Researcher: The target is a YbaB/EbfC family DNA-binding protein from Deinococcus, possibly a single domain of it: MDFQAQVRAAGFPEDVQVTVRPDGGDQVFRAVGHGTGAELRLTAEAVRMYGEGPATAAALTQLRKAVEAGLPPLGADGVAAHLTFLGD

The starting minibinder is: SRRLTLEDVLRLISEYLGDDVREAVEILLARDENVYYSVADDGSFVNIDFDHDGNDYIFVVFLDEEDDDIATVFYSINGRFFTAKAELAD

Here is the predicted structure of the unmutated complex.
């Protein structure tokens, strides 16, 4: 399953760009659109515990719901919210 | 190869969240209100999320890569996450 297929399945608005970057052993998903943005960290521990597919899908769904709920003005780093997908 | 169906997901929702939640999801889907439902192009996973009775639910089902009678269920209730392996019905 490629990343953009999972992004499409999570239902992000068309004008929101979603990307992923590695950060150590973690993955950071970033959603940016309309002068707002959010990041969500998917920890390596969560991937190990739940599997990459399920953990990514759930993390992207959480990020999409945060985007839909509305975000405060952007911070100094160009994102308004920093979230972490909890592992066990 | 197997494809996940809405009935597969509703059965799993009933098993892990209860019959009253399944009934609510069916109503939300019929009205297209406060629910999001998506199936991967190849049918290998399903995302569904909804609000019901003041709770925020996320429910994800992934087919097992090696045994297509098995799925991983991964769900959240108000930000608390749970996971299980489940058998799919024919």
């Amino acid at each position: 399953m490629d990343f953009q297929a999972q992004v499409r399945a999570a239902g992000f608005p068309e004008d929101v760009q979603v990307t992923v970057r590695p950060d150590g052993g973690d993955q950071v998903f970033r959603a940016v659109g309309h002068g707002t943005g959010a990041e969500l960290r998917l920890t390596a521990e969560a991937v190990r515990m739940y599997g990459e597919g399920p953990a990514t899908a759930a993390a992207l769904t959480q990020l999409r719901k945060a985007v839909e709920a509305g975000l405060p003005p952007l911070g100094a780093d160009g994102v308004a919210a920093h979230l972490t997908f909890l592992g066990d | 190869s197997r494809r996940l169906t809405l009935e597969d997901v509703l059965r799993l929702i009933s098993e892990y969240l209860g019959d009253d939640v399944r009934e609510a999801v069916e109503i939300l889907l019929a009205r297209d209100e406060n629910v999001y439902y998506s199936v991967a192009d190849d049918g290998s996973f399903v995302n569904i999320d909804f609000d019901h009775d003041g709770n925020d639910y996320i429910f994800v089902v992934f087919l097992d890569e090696e045994d297509d009678d098995i799925a991983t269920v991964f769900y959240s209730i108000n930000g608390r996450f749970f996971t299980a392996k489940a058998e799919l019905a024919d």

Modeller: All the structures and binding effects here are computed predictions, not measurements.

Researcher: Will p.Asn47Gly let the binder engage the target more strongly?

Modeller: No, less strongly, by prediction. Asn47, on the binder's second strand, hydrogen-bonds to the backbone of target Ala9. Glycine has no side chain to make that bond and tends to loosen a strand. The mutant cannot be placed reliably, and the starting design remains the incumbent.

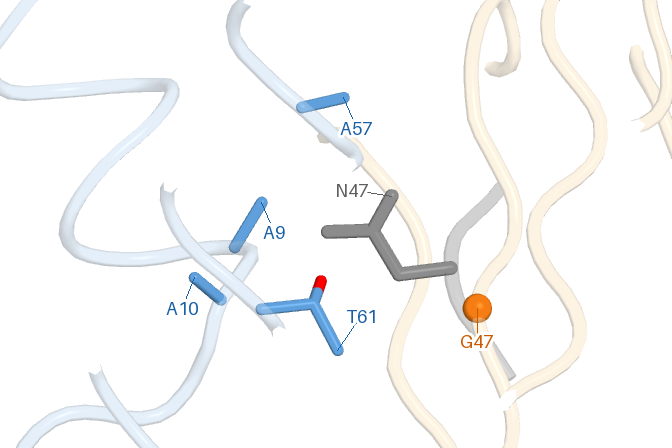
The p.Asn47Gly site near target Ala9, Ala10, Ala57 and Thr61, with the old side chain gray, the new orange and target residues blue. These views use one predicted model apiece and draw its polar contacts as dashes; the discussion ignores those that don't recur across predictions.

Researcher: Is complex formation favoured or disfavoured by p.Ser38Ala?

Modeller: Favoured, in the model. This first-strand position gives up a hydrogen bond to the backbone of target Ala9 but still rests against that residue. Binder Asn47 now also leans on Ala9, and binder Val60 on target Ala57. A methyl group probably suits this small nonpolar patch better than a hydroxyl. The mutant becomes the incumbent.

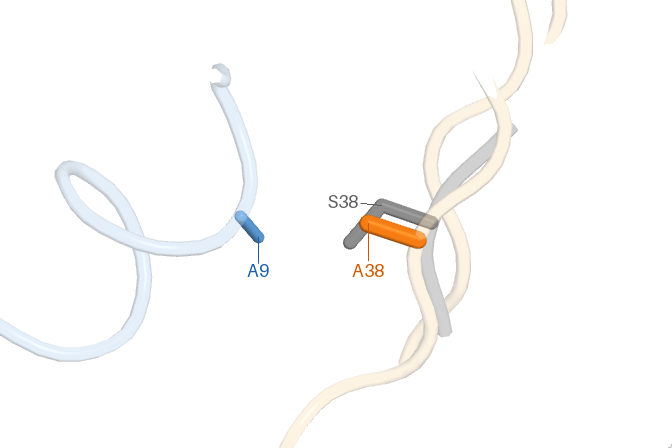
The p.Ser38Ala replacement beside target Ala9.

Researcher: Tell me whether p.Phe45Gln affects how the binder binds the target.

Modeller: It seems to: predicted binding weakens sharply. The ring of Phe45, on the binder's second strand, covers target Met1, Gln6 and Ala9. Polar, flexible glutamine is presumably a poor substitute for that broad hydrophobic face, and no dependable arrangement of the complex emerges.

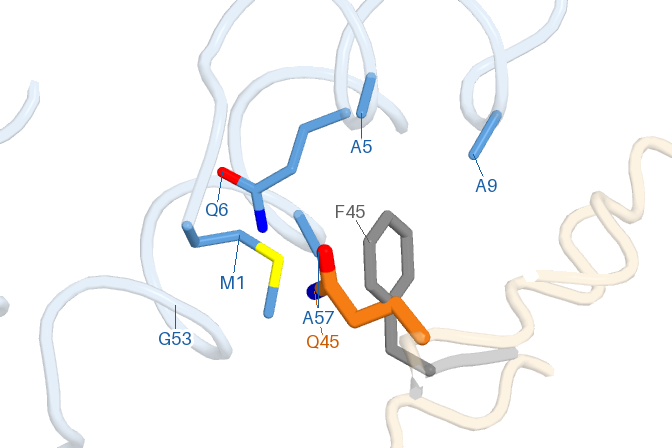
The p.Phe45Gln mutant laid onto the earlier design's pose, with target Met1, Ala5, Gln6, Ala9, Gly53 and Ala57.

Researcher: Will p.Phe45Leu + p.Asp56Glu give stronger engagement?

Modeller: No, weaker engagement is predicted. Leu45 meets target Ala57 instead of Met1, Gln6 and Ala9, while Glu56, on the third strand, drops aspartate's salt bridge to target Lys65. Binder Asn47 gains a hydrogen bond to target Thr61, but it and binder Tyr36 lose their packing against Ala9. Either replacement could be responsible.

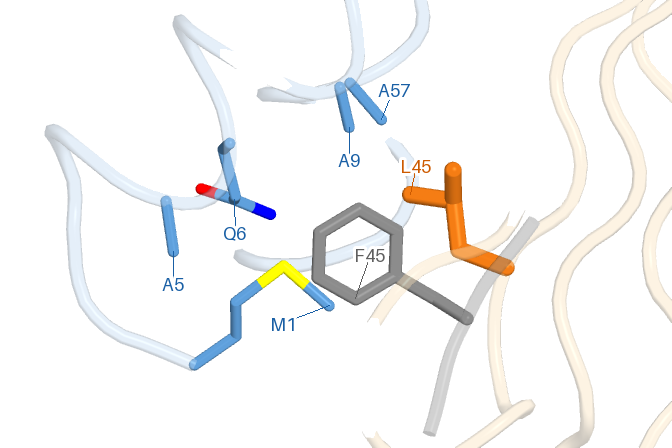
The p.Phe45Leu replacement with target Met1, Ala5, Gln6, Ala9 and Ala57.

Researcher: Does p.Phe62Leu favour or disfavour the complex?

Modeller: It strongly disfavours it, according to the prediction. Phe62, on the binder's third strand, lies across target Met1, Gly53, Pro54 and Ala57. Glycine and proline offer a shallow helical surface suited to a flat ring, which branched leucine probably cannot cover. The mutant's position on the target is uncertain.

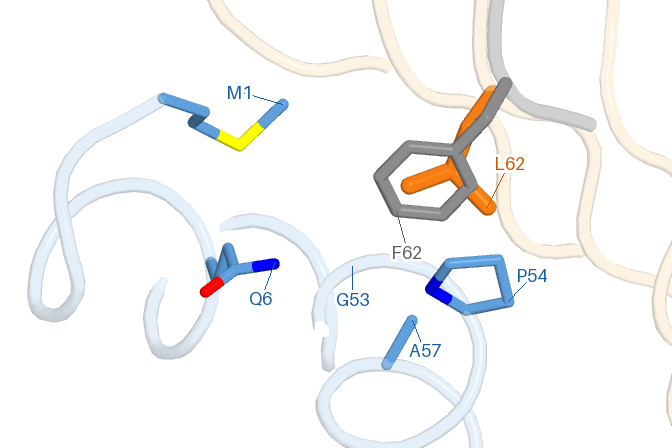
The p.Phe62Leu replacement with target Met1, Gln6, Gly53, Pro54 and Ala57.

Researcher: Tell me whether p.Tyr36Leu + p.Phe81Trp affects binding.

Modeller: It seems to: modelled binding weakens. On the first strand, Leu36 still touches target Gly11 and Arg64 but lacks tyrosine's backbone hydrogen bonds to Ala9 and Gly11. On the fifth, Trp81 meets target Leu86 instead of Gln62 and Phe85. Binder Asn47 also lets go of Ala9, and binder Asp49 sits near the like-charged target Glu68. The two replacements' effects cannot be separated.

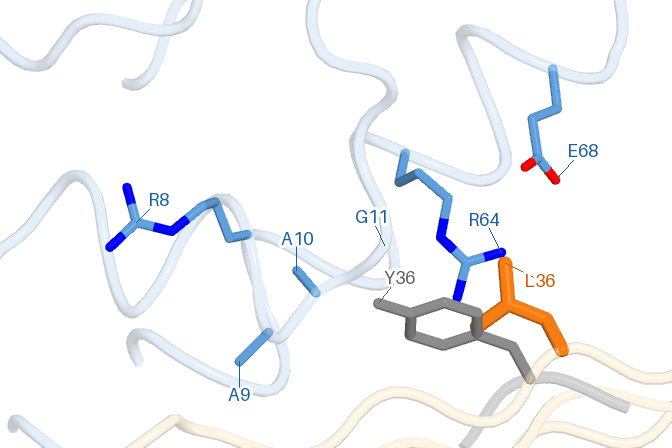
The p.Tyr36Leu replacement with target Arg8, Ala9, Ala10, Gly11, Arg64 and Glu68.

Researcher: Will the binder hold the target more strongly with p.Phe62Met?

Modeller: No, it is expected to hold less strongly. The setback is smaller than with leucine, though the placement is again unreliable. Methionine may adapt somewhat better to the surface around target Gly53 and Pro54, but both results suggest that hydrophobicity alone cannot stand in for the ring.

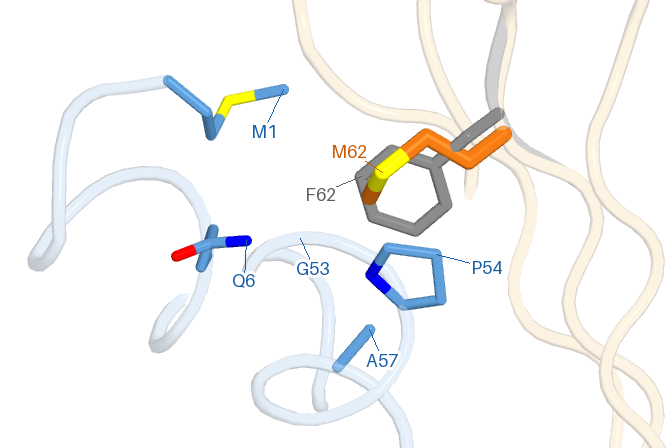
The p.Phe62Met replacement with target Met1, Gln6, Gly53, Pro54 and Ala57.

Researcher: Is association favoured or disfavoured by p.Asp49Phe?

Modeller: Heavily disfavoured, as computed. Asp49, on the binder's second strand, sits against target Thr61 and forms salt bridges with Arg64 and Lys65. Phenylalanine removes the negative charge and puts bulk beside those basic residues, which likely explains why the model finds no convincing complex.

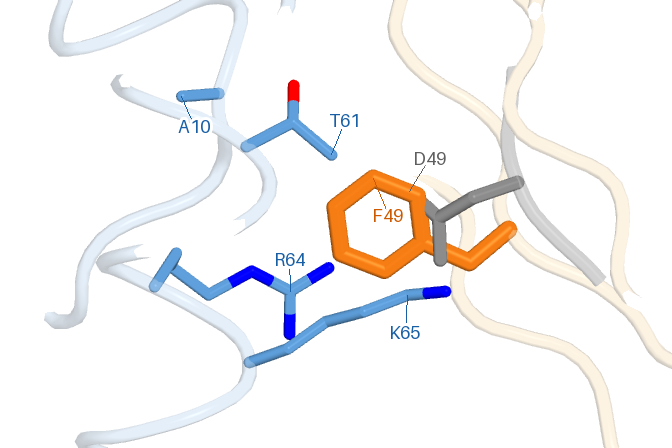
The p.Asp49Phe replacement with target Ala10, Thr61, Arg64 and Lys65.

Researcher: Tell me whether p.Asn47Ala makes a difference to binding.

Modeller: It seems to: predicted binding weakens greatly, and the binding geometry becomes uncertain. In the incumbent, Asn47 both touches target Ala9 and hydrogen-bonds to its backbone. Alanine suits a strand better than glycine yet also loses ground, so the missing amide side chain probably matters more than backbone flexibility.

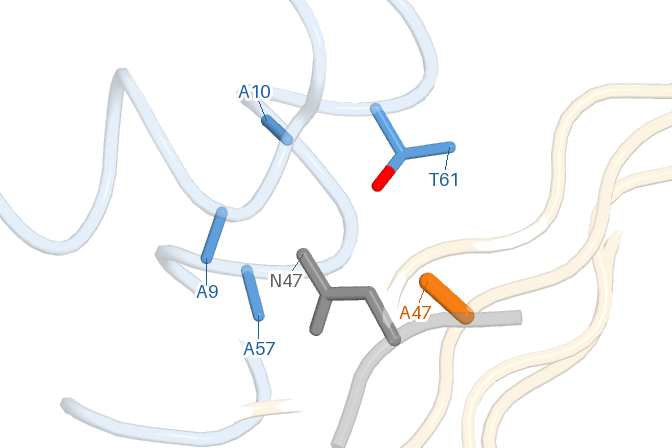
The p.Asn47Ala replacement with target Ala9, Ala10, Ala57 and Thr61.

Researcher: Will p.Tyr36Asn + p.Ile58Phe let the binder engage more strongly?

Modeller: Yes, more strongly, the model predicts. Asn36 keeps the hydrogen bond to target Ala9's backbone and the contact with Arg64, while releasing Ala10 and Gly11. On the third strand, Phe58 covers target Ala57, Ala58 and Thr61, where isoleucine met Thr61 and Lys65. Binder Phe45 and Phe81 gain target Ala5 and Ala58 respectively, although Asn47 loses its hydrogen bond, and Val60 and Phe62 leave target Ala57. The ring plausibly suits the alanine-rich helix, but neither replacement can be credited alone. Both join Ala38 in the incumbent.

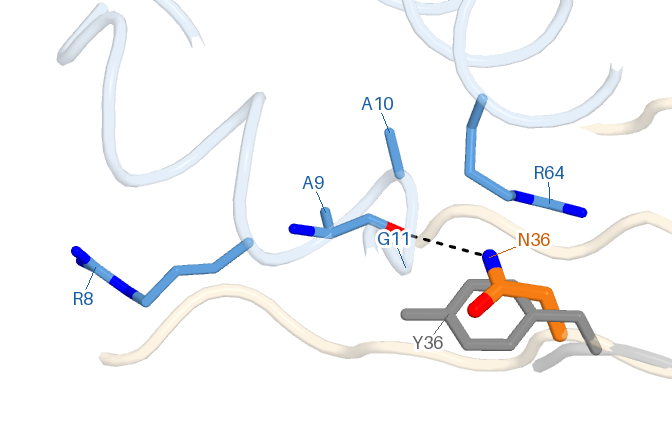
The p.Tyr36Asn replacement with target Arg8, Ala9, Ala10, Gly11 and Arg64.

Researcher: Is the complex favoured or disfavoured by p.Phe58Gln + p.Phe81Val?

Modeller: Greatly disfavoured, by prediction, with no trustworthy placement. Binder Phe58 covers target Ala57, Ala58 and Thr61, and Phe81 covers Tyr50, Ala58 and Phe85. Making one polar and the other small presumably strips away much of the hydrophobic contact, though their shares are unknown.

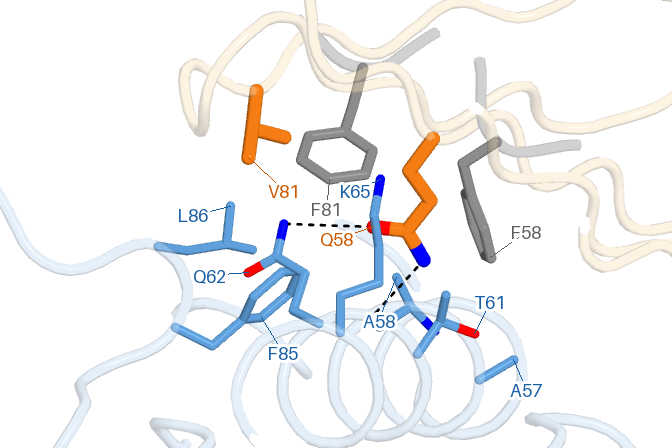
The p.Phe58Gln + p.Phe81Val replacements with target Ala57, Ala58, Thr61, Gln62, Lys65, Phe85 and Leu86.

Researcher: Tell me whether p.Ile70Tyr affects binding.

Modeller: It doesn't appear to in the model. Neither side chain at this fourth-strand position keeps any lasting contact with the target, so the added ring seems to have nothing to engage. The incumbent keeps isoleucine.

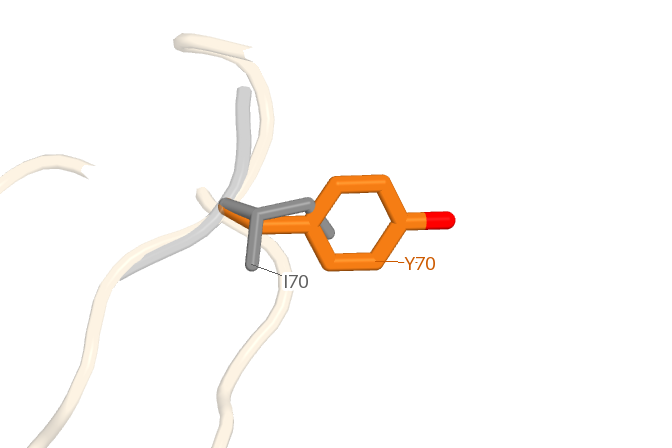
The p.Ile70Tyr replacement, with no target residue close enough to be drawn.

Researcher: Will p.Phe74Leu strengthen engagement?

Modeller: Yes, predicted engagement is much stronger. Leu74, on the fourth strand, touches target Tyr50 and Pro54 just as phenylalanine does. The differences lie elsewhere: binder Val60 gains target Pro54, Phe62 regains Ala57 and Thr83 meets Tyr50, while Phe45 releases Met1. The smaller side chain may let the sheet settle closer to the helix. Leu74 enters the incumbent.

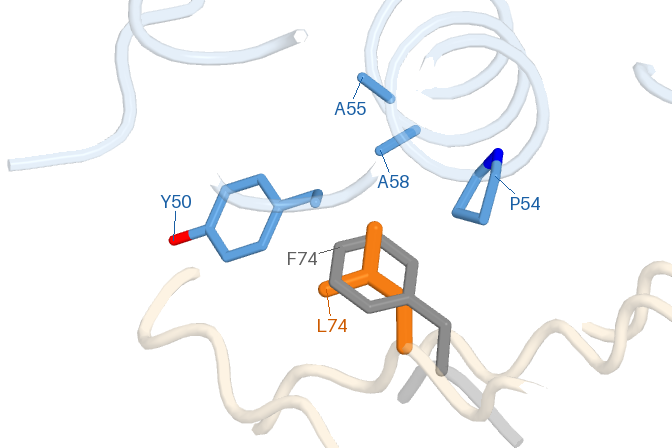
The p.Phe74Leu replacement with target Tyr50, Pro54, Ala55 and Ala58.

Researcher: Is complex formation favoured or disfavoured by p.Phe81Trp alone?

Modeller: Disfavoured, as modelled. Tryptophan touches the same target residues, Ala58 and Phe85, while binder Phe45 loses target Ala5. The larger ring might shift the binder slightly, but the contacts offer no clear explanation.

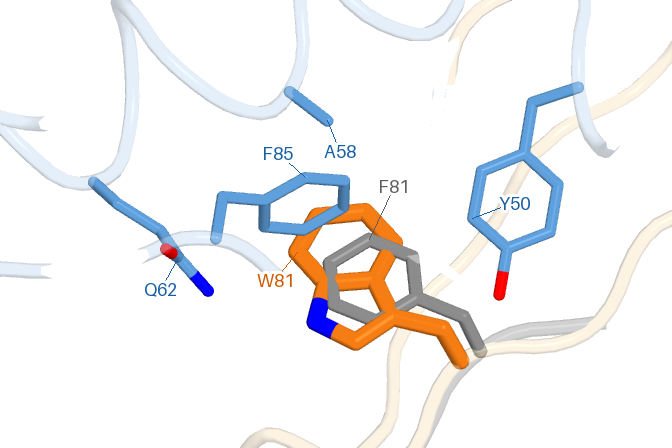
The p.Phe81Trp replacement with target Tyr50, Ala58, Gln62 and Phe85.

Researcher: Tell me whether p.Asn36His + p.Asp56Ser changes binding.

Modeller: It doesn't appear to, computationally. His36 preserves the hydrogen bond to target Ala9's backbone and rests against Arg64. Ser56 hydrogen-bonds to target Lys65 in place of the salt bridge, and binder Asn47 slips off Ala9. Both replaced positions keep their polar partners, which may explain the tolerance. The incumbent stands.

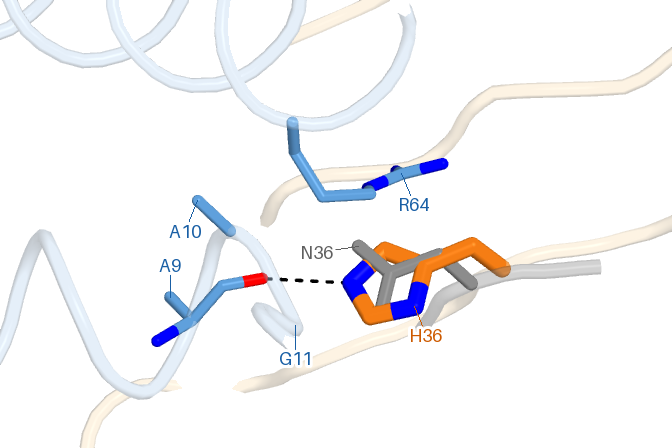
The p.Asn36His replacement with target Ala9, Ala10, Gly11 and Arg64.

Researcher: Will the binder engage more strongly with p.Asn47Met + p.Asp49Gln?

Modeller: No, far less strongly, the prediction says. Met47 only grazes target Ala9, Ala10 and Thr61. Gln49 stays against Thr61 but leaves Lys65 and trades the Arg64 salt bridge for a hydrogen bond. Binder Asn36 moves its backbone bond from target Ala9 to Ala10, and Phe45 loses Ala5. Lost charge and poor fit could both contribute.

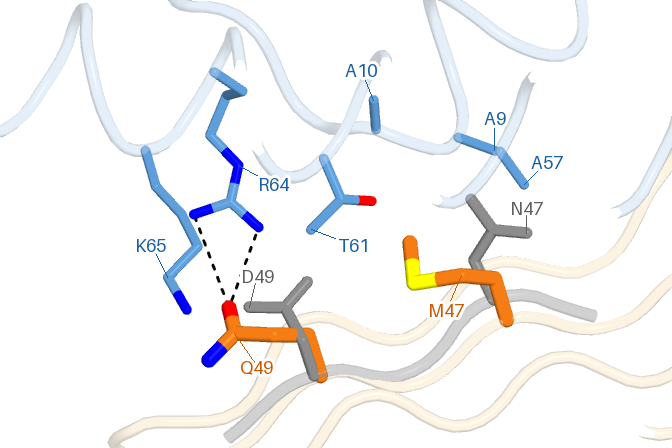
The p.Asn47Met + p.Asp49Gln replacements with target Ala9, Ala10, Ala57, Thr61, Arg64 and Lys65.

Researcher: Does p.Asp41Thr + p.Asp56Glu favour or disfavour the complex?

Modeller: Neither; predicted formation is essentially unaffected. Asp41, in a binder loop, just brushes target Arg8, and threonine makes no persistent contact. Glu56 retains only a faint contact with target Lys65, while binder Phe45 regains target Met1. The salt bridge from position 56 therefore looks dispensable. Neither replacement is kept.

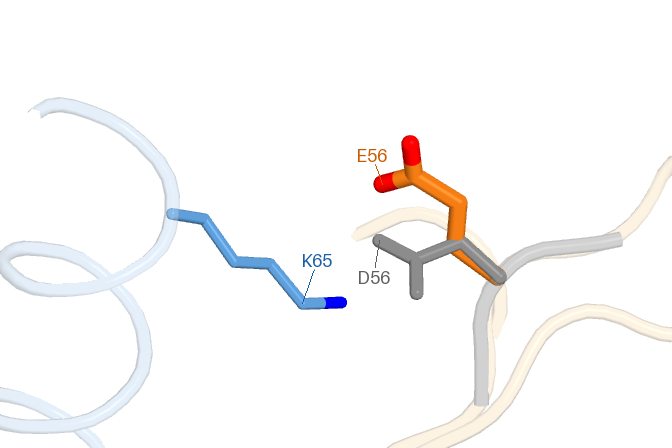
The p.Asp56Glu replacement beside target Lys65.

Researcher: Tell me whether p.Val60Leu affects how the binder binds.

Modeller: It seems to: computed binding weakens sharply. On the third strand, Leu60 reaches target Ala57 as well as Pro54, and binder Phe81 gains target Gln62. However, binder Phe58 loses Ala57, Phe45 loses Ala5 and Asn47 loses Ala9. The extra bulk probably props the surfaces apart, so valine stays.

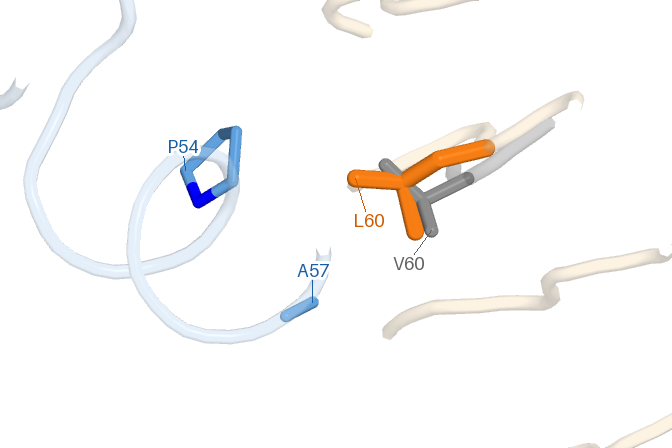
The p.Val60Leu replacement with target Pro54 and Ala57.

Researcher: Which design is best overall?

Modeller: The one carrying p.Tyr36Asn + p.Ser38Ala + p.Ile58Phe + p.Phe74Leu, which has a confidently modelled interface and is predicted to bind far better than the start: SRRLTLEDVLRLISEYLGDDVREAVEILLARDENVNYAVADDGSFVNIDFDHDGNDYFFVVFLDEEDDDIATVLYSINGRFFTAKAELAD

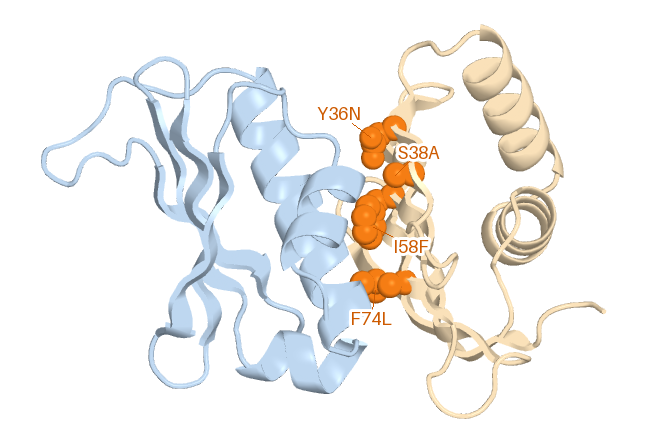
The whole final complex, with the target pale blue, the binder pale orange and side chains that differ from the start as orange spheres.

Researcher: What does this target want from a binder?

Modeller: The predictions favour a sheet that lies closely against the target's alanine-rich helices, with rings over the shallow surfaces and smaller side chains between them. The aromatic positions are binder Phe45 over target Ala5, Gln6 and Ala9, Phe62 over Gly53, Pro54 and Ala57, Phe58 over Ala57, Ala58 and Thr61, and Phe81 against Ala58 and Phe85. The evidence for Phe58 comes only from paired replacements. Near target Pro54, the modest bulk of binder Val60 and Leu74 is preferred, with Thr83 alongside against target Tyr50.

Around target Ala9, the models favour binder Ala38, Asn47 and a backbone hydrogen-bond donor at position 36, such as asparagine or histidine. Binder Asp49 supplies the negative charge beside target Arg64 and Lys65, whereas positions 41, 56 and 70 look more tolerant.

The predictions argue against removing the rings at binder positions 45 and 62, replacing Asn47, neutralising Asp49, or adding bulk at 60, 74 or 81.